# Mutating a minibinder against YdeE

The target was the predicted transcriptional regulator YdeE.

Target sequence: MKTEKETLSAFPLIGITVRTSNAEGHAAKDIPELWTRFWASNVAAQLAGRVGDDIYSVYTEYEGDYTQPYTTLIGYRVENLDHIPDGFTGLMIEGGPYLKYTVKGNLLQGAVFNAWQEIWNTDIPRAYTADFEIYGPGSQNPLDAEVDIYLAVKS

Starting binder: DEVEKALRKLLFMVILSVLGLGYAGYPNGMSKKEIKKKLRKTAKKLAKILDGVSDDDADDIVEKLMKLI

Computed backbone of the complex, before any changes:
């Protein structure tokens, strides 16, 4: 898995959320259900200030590290957070240093999941502010997809 | 082709919504019968969102996914 250090400027997202954890299979139920809700409610059509079509899957508000509860947001980049529709959550992704992981493979065979397994088993100085997956044009063929993972790290 | 684009999108949506193969991982503990039932329900629900995708198209996607898992 290719890894590059990248410094980002802060940027806003709007999406829908769920509070979950990796314990006891909660995330394995909650996150797919959030994706179902994301599609079924047509979130893209409800965000007037949406910037592009890239879908962000964000993990944030950690109670500690990845083994503790956290919030998942699925949504889009927007111009600003001035108008957040009812039922949606705004989130400012913090500027600063990130590790960018370029994941290439078959989503059905767990390409993104395997990438997270590797991250969790690697000693990385994680900030635990917000981490995210970007589903852009390269992800449109899920059997041969490219997905970027951004992992927030300490300076 | 608009039909192929819509079917590819349905496949993408269903993979993320049912199989959880991103951050959360594979839905462990479900039988193949339970997975197929959830795939059918979700694929038919999501196909209604896409223009030009029939219930038969949703069934075809489910059968394709079942052969791959």
């Amino acid at each position: 898995m290719k890894t590059e250090k990248e410094t980002l400027s802060a940027f806003p997202l709007i999406g829908i959320t769920v509070r979950t954890s990796n314990a006891e299979g909660h995330a394995a139920k909650d996150i797919p259900e959030l994706w179902t809700r994301f599609w079924a409610s047509n979130v893209a059509a409800q965000l007037a200030g949406r910037v592009g079509d890239d879908i962000y899957s964000v993990y944030t508000e950690y109670e500690g590290d990845y083994t503790q509860p956290y919030t998942t947001l699925i949504g889009y980049r927007v111009e600003n957070l001035d108008h957040i529709p009812d039922g949606f959550t705004g989130l400012m992704i913090e500027g600063g240093p990130y590790l960018k992981y370029t994941v290439k493979g078959n989503l059905l065979q767990g390409a993104v999941f395997n990438a997270w397994q590797e991250i969790w088993n690697t000693d990385i100085p994680r900030a635990y502010t917000a981490d995210f997956e970007i589903y852009g044009p390269g992800s449109q063929n899920p059997l041969d997809a490219e997905v970027d993972i951004y992992l927030a790290v300490k300076s | 082709d608009e039909v192929e684009k819509a079917l590819r999108k349905l496949l993408f949506m269903v993979i993320l919504s049912v199989l959880g193969l991103g951050y959360a991982g594979y839905p462990n503990g479900m039988s193949k019968k339970e997975i197929k039932k959830k795939l059918r329900k979700t694929a038919k629900k999501l196909a209604k969102i896409l223009d030009g995708v029939s219930d038969d198209d949703a069934d075809d996607i489910v059968e394709k996914l079942m052969k791959l898992i």

All structures and binding effects described here came from computation rather than measurement.

## Ser17Gln

The predicted affinity of the Ser17Gln design came out behind that of the starting binder, the first baseline. In the binder's first helix, Ser17 had rested against target Trp35 and Thr36, with a backbone hydrogen bond to Thr36. Glutamine also bonded to Thr36 and reached target Pro32, but binder Leu21 lost target Leu108. The extra reach apparently did not pay, and serine stayed.

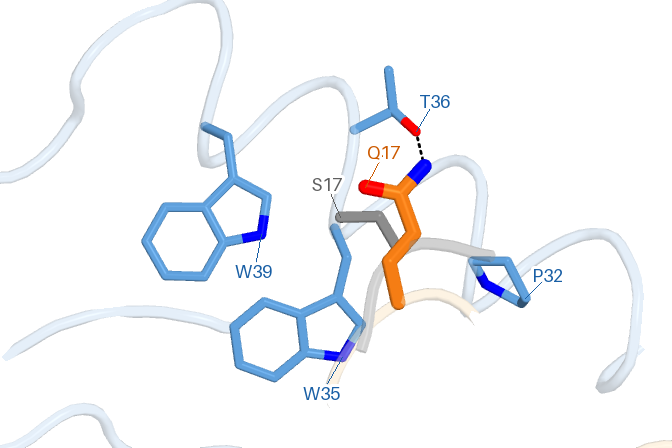
Ser17Gln beside target Pro32, Trp35 and Thr36, with the old side chain gray, the new one orange and target residues blue. In every panel, a dashed line is a polar contact in that particular model; the text counts only contacts that most of the models share.

## Arg8Gln

Computed against the baseline, Arg8Gln was positive for binding. This first-helix arginine had only grazed target Asn141 and Gln140, and the shorter, uncharged glutamine brushed Pro142 as well. The benefit may have arisen elsewhere: binder Tyr23 gained hydrogen bonds to target Tyr59, Tyr62 and Arg126, although binder Leu21 and Ala24 lost contacts. Gln8 was carried forward.

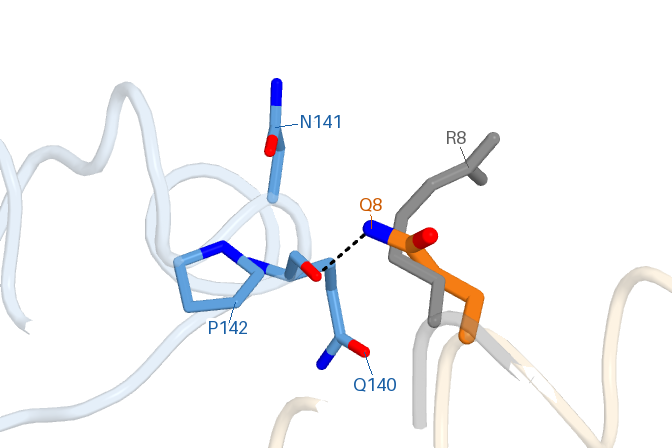
Arg8Gln beside target Gln140, Asn141 and Pro142.

## Gly22Tyr

With Gly22Tyr, modelled binding came out far weaker than for the baseline. The loop glycine had lain lightly against target Tyr59, Val112, Phe113, Trp116 and Glu133. Tyrosine pressed on Phe113, while binder Tyr23 lost its hydrogen bonds to target Tyr59 and Tyr62, and binder Leu19 left target Leu108. There was probably too little room for a ring, and glycine remained.

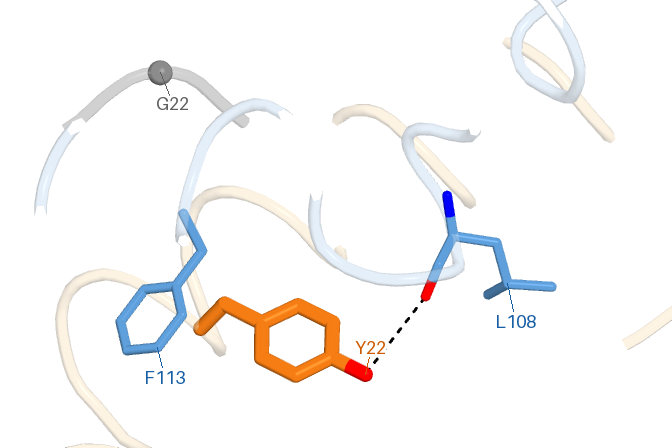
Gly22Tyr near target Leu108 and Phe113, with the old binder laid onto the new pose.

## Tyr26Trp

For the Tyr26Trp design, the predicted strength of binding persisted at the baseline level. Either aromatic residue at this loop position leaned on target Leu108, so the larger ring found no new partner, and binder Ile49 lost target Trp39. The mutation was not kept.

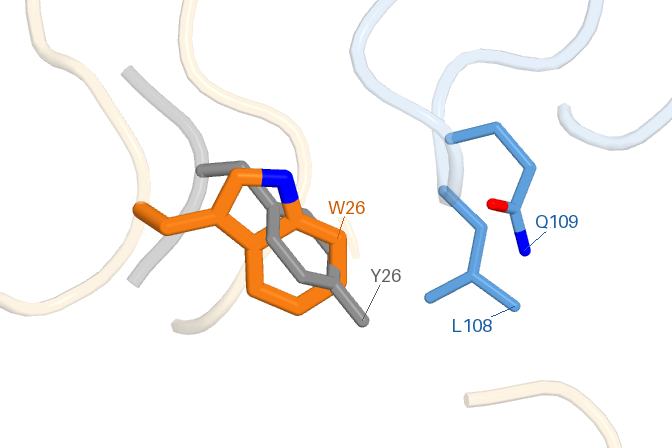
Tyr26Trp beside target Leu108 and Gln109.

## Gly25Met

The binder with Gly25Met was expected to bind about as avidly as the baseline. Where the loop glycine had skimmed target Phe113, methionine covered Leu108, Gly110 and Phe113. Binder Ala24 meanwhile traded target Ile31 for Ala27. The added hydrophobic contact brought no clear advantage, and Gly25 stayed.

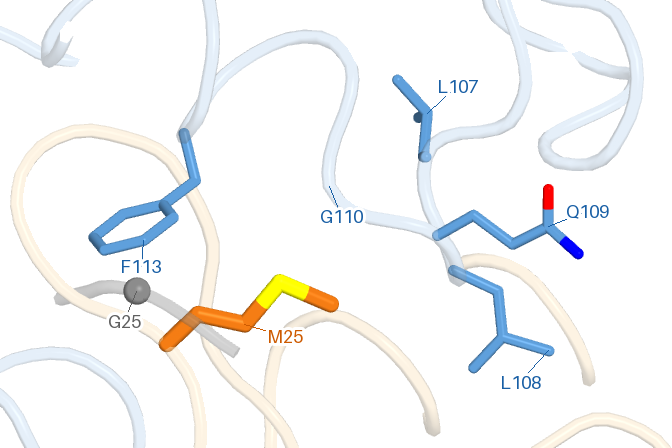
Gly25Met beside target Leu108, Gly110 and Phe113.

## Tyr23Trp

In this binder, Tyr23Trp reduced predicted binding relative to the baseline. The loop tyrosine had nestled among target Tyr59, Tyr66, Tyr70, Trp116 and Trp120, hydrogen bonding to Tyr62 and Arg126 and, through its backbone, to Tyr59. Tryptophan, which lacks the hydroxyl, kept the aromatic neighbours but none of those bonds. That loss may have mattered in this setting, and tyrosine was retained.

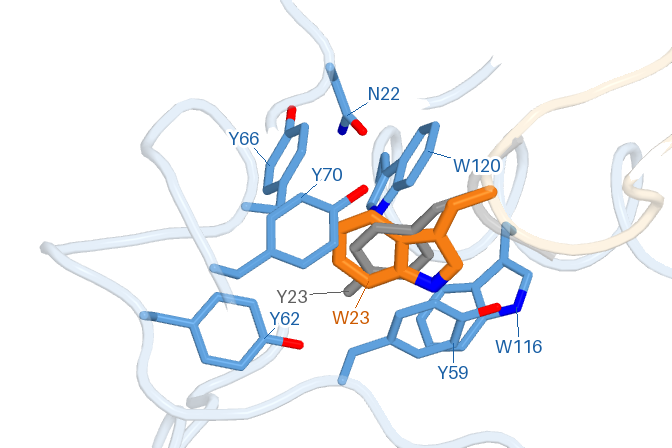
Tyr23Trp among target Tyr59, Tyr62, Tyr66, Tyr70, Trp116 and Trp120.

## Leu21Gly and Lys32Asp

The computed affinity of the design combining Leu21Gly and Lys32Asp came out ahead of the baseline. The loop leucine had sat against target Leu107 and Tyr135, whereas glycine only skirted Trp35, Val112, Phe113, Glu133 and Tyr135. Position 32, in the binder's second helix, reversed its charge with no lasting target contact before or after.

Binder Phe12 gained target Leu107, and binder Met13 gained a backbone hydrogen bond to target Trp39, while the third helix lost contacts. Removing the leucine may have let the first helix settle closer, but neither mutation was tested alone. Both entered the baseline.

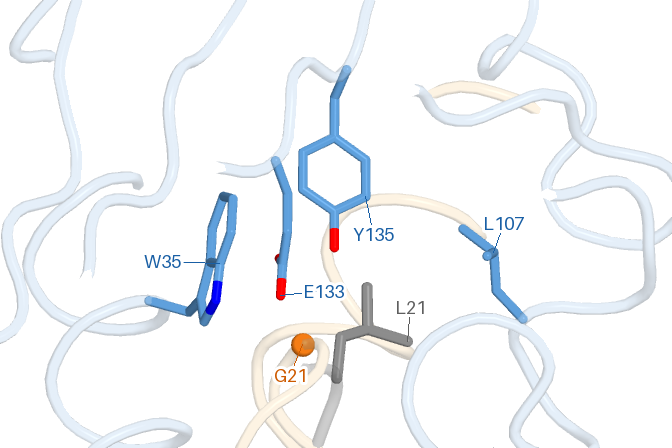
Leu21Gly beside target Trp35, Leu107, Glu133 and Tyr135.

## Leu16Phe

Leu16Phe was computed to be negative for binding against the new baseline. From the first helix, leucine had contacted target Trp35 and Tyr135. Phenylalanine added Leu107, but binder Tyr23 lost its hydrogen bond to target Tyr62. These contacts alone did not clearly explain the decline, and the mutation was dropped.

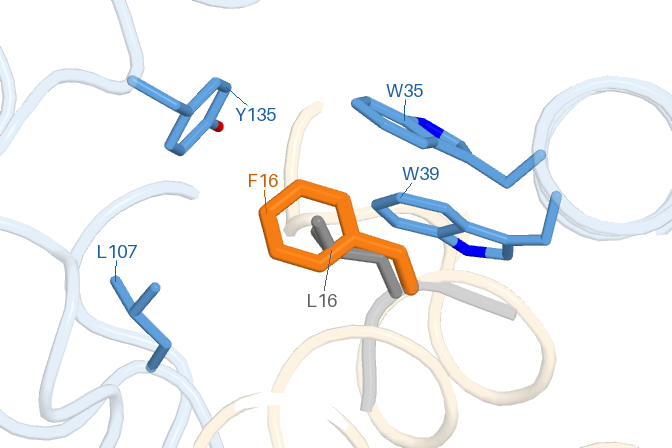
Leu16Phe among target Trp35, Trp39, Leu107 and Tyr135.

## Leu16Ala

With Leu16Ala, predicted binding came out about equal to the baseline. Alanine kept target Trp35 but gave up Tyr135, and binder Phe12 gained contact with target Trp35, perhaps compensating. The bond from binder Tyr23 to target Tyr62 vanished here too, so its loss was unlikely to be the whole reason for the phenylalanine result. Leucine stayed.

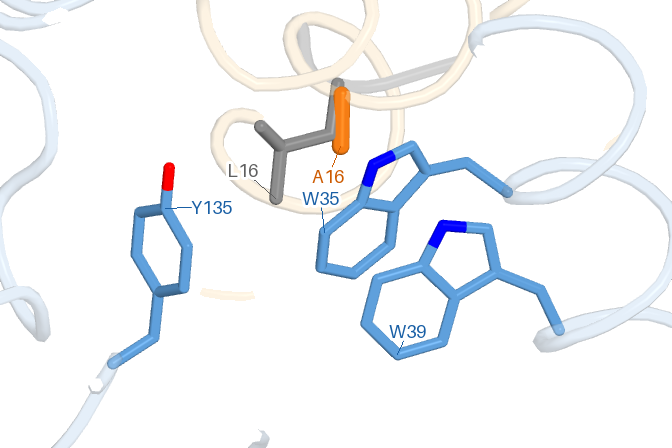
Leu16Ala beside target Trp35, Trp39 and Tyr135.

## Ile49Leu

For the Ile49Leu design, modelled binding strength held at the baseline level. This second-helix side chain switched from target Ala40 to Trp39, apparently an even exchange of nonpolar contacts. Isoleucine was retained.

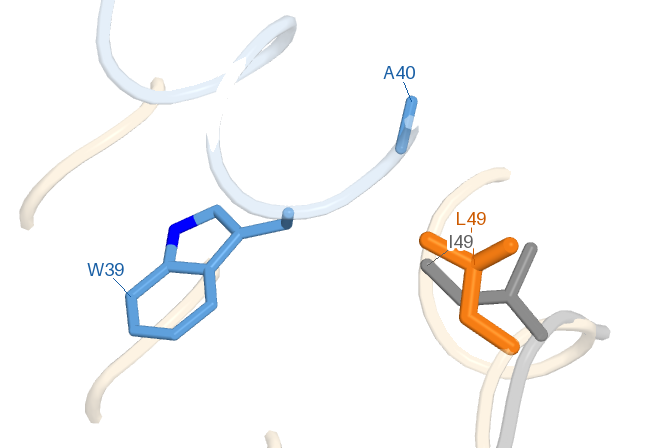
Ile49Leu beside target Trp39 and Ala40.

## Gly20Ile

The binder with Gly20Ile was predicted to bind less avidly than the baseline. The loop glycine had made glancing contact with target Ile31, Pro32 and Trp35. Isoleucine instead met Leu107 and Val112, while binder Phe12 lost target Leu107 and binder Ser17 lost target Thr36. The branched side chain plausibly displaced useful first-helix packing, and it was not kept.

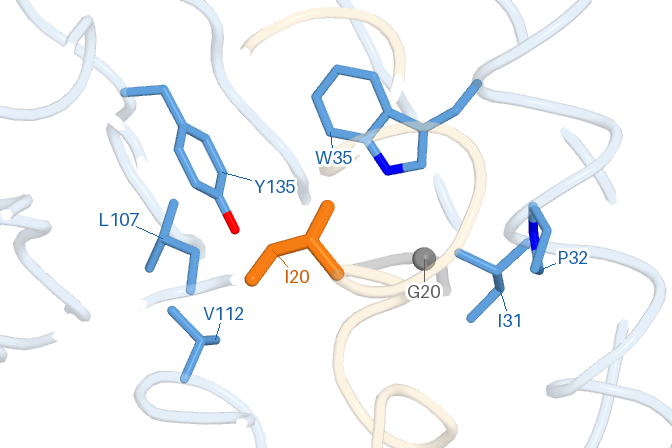
Gly20Ile among target Ile31, Pro32, Trp35, Leu107 and Val112.

## Leu68Tyr

Leu68Tyr did not appreciably alter computed binding relative to the baseline. The third-helix leucine had scarcely reached target Leu143, and tyrosine lay more fully against it. That contact seemed to count for little, and leucine remained.

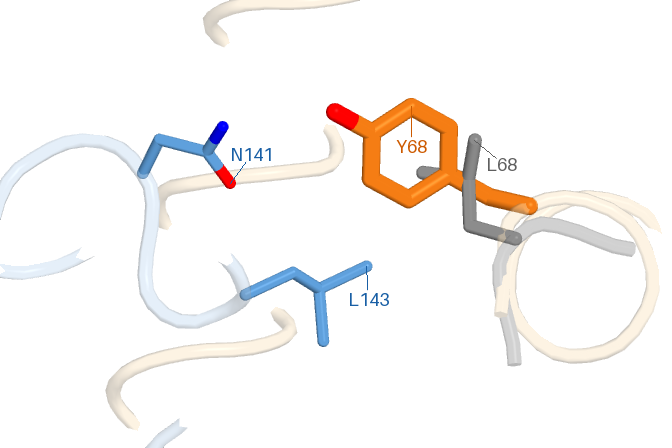
Leu68Tyr beside target Asn141 and Leu143.

## Tyr23Trp on the Gly21 and Asp32 baseline

When Tyr23Trp was tried again, its predicted affinity came out about even with the baseline. Tryptophan preserved all the aromatic packing but lost the hydrogen bonds to target Tyr62 and Arg126. This time the baseline had no backbone bond to target Tyr59 to lose, which might explain the milder outcome. Tyrosine stayed.

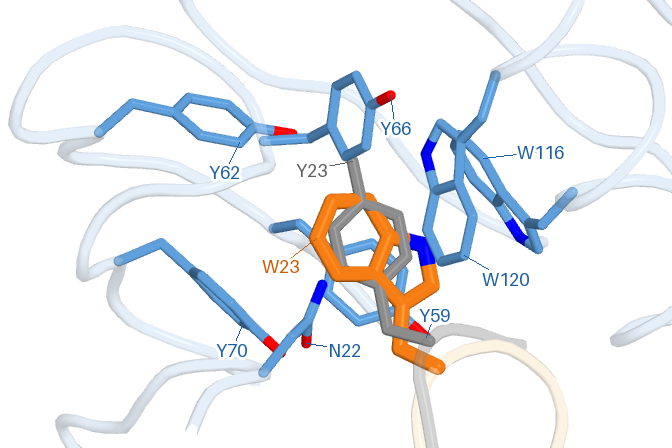
Tyr23Trp among target Tyr59, Tyr62, Tyr66, Tyr70, Trp116 and Trp120.

## Leu16Phe and Tyr26Trp

Computed together against the baseline, Leu16Phe and Tyr26Trp were roughly flat for binding. Phe16 again added target Leu107, while Trp26 kept target Gln109, Gly110 and Phe113 and added Leu108. Binder Gln8 also gained a hydrogen bond to target Gln140. Since Leu16Phe alone had fallen behind this baseline, tryptophan appeared to offset its cost. Neither was carried forward.

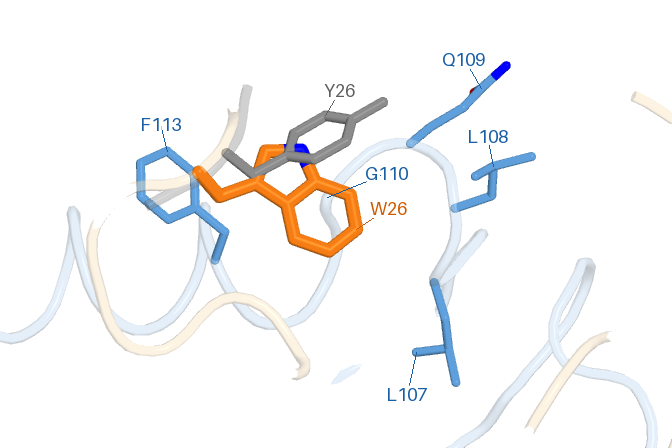
Tyr26Trp beside target Leu108, Gln109, Gly110 and Phe113.

## Leu19Tyr

With Leu19Tyr, expected binding came out close to the baseline. Both side chains reached target Leu108 from the first helix, but with tyrosine, binder Tyr26 lost target Gln109 and Gly110, and binder Leu39 lost target Leu108. The ring seemed to fit at its neighbours' expense, and leucine was retained.

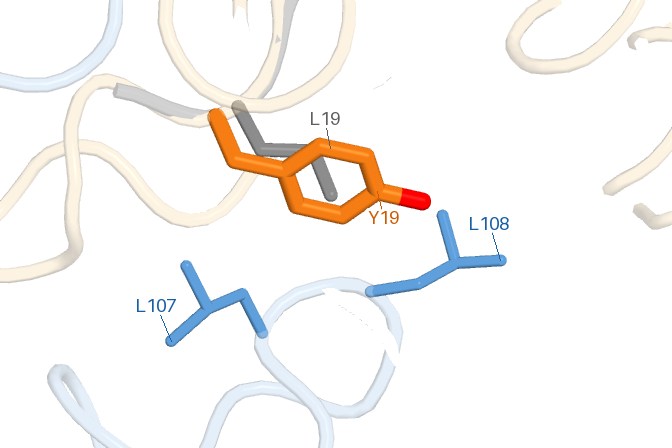
Leu19Tyr beside target Leu107 and Leu108.

## Asp51Tyr

For the Asp51Tyr design, the predicted strength of binding grew beyond the baseline. An aromatic ring replaced a negative charge on the second helix, yet neither residue made persistent contact with the target. The contacts therefore left the gain unexplained. Tyr51 was kept.

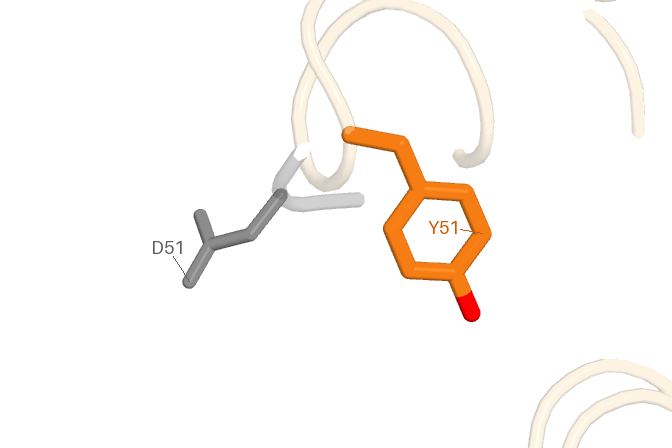
Asp51Tyr with the old binder laid onto the new pose and no target residue close enough to draw.

## The resulting binder

The best design carried Arg8Gln, Leu21Gly, Lys32Asp and Asp51Tyr. It was predicted to bind far better than the starting binder, and its interface was modelled with confidence.

Final sequence: DEVEKALQKLLFMVILSVLGGGYAGYPNGMSDKEIKKKLRKTAKKLAKILYGVSDDDADDIVEKLMKLI

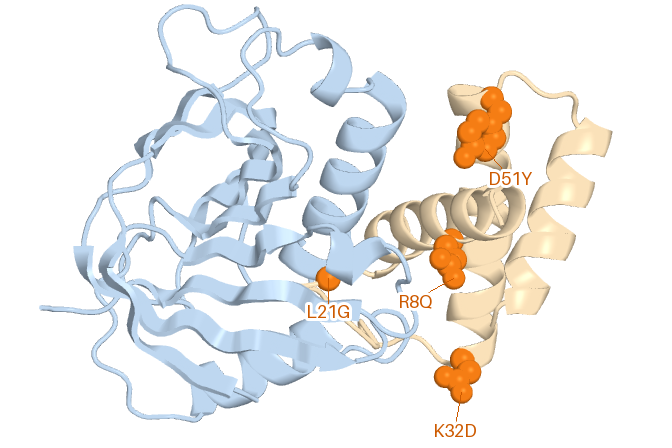
The final complex, with the target pale blue, the binder pale orange and the mutated side chains as orange spheres.

## What YdeE wants from a binder

The predictions favored a hydrophobic first helix, with binder Leu11, Phe12, Met13, Ile15, Leu16 and Leu19 spread over target Trp35, Trp39, Leu107, Leu108, Tyr135, Pro142 and Leu143. Alongside them, glutamine was preferred to arginine at binder position 8, and serine to glutamine at 17. In the loop, binder Tyr23 supplied both a ring for the target's aromatic cluster and a hydroxyl for hydrogen bonding, and tryptophan at best matched it.

The models also favored glycines at binder positions 20 to 22, although Gly21 was assessed only together with Asp32, and tyrosine at 51, away from the interface. The main things to avoid were bulk at 20, even more so at 22, and phenylalanine at 16 as a lone mutation. Larger side chains at binder positions 19, 25, 26 and 68 were tolerated but did not lift predicted binding above the baseline.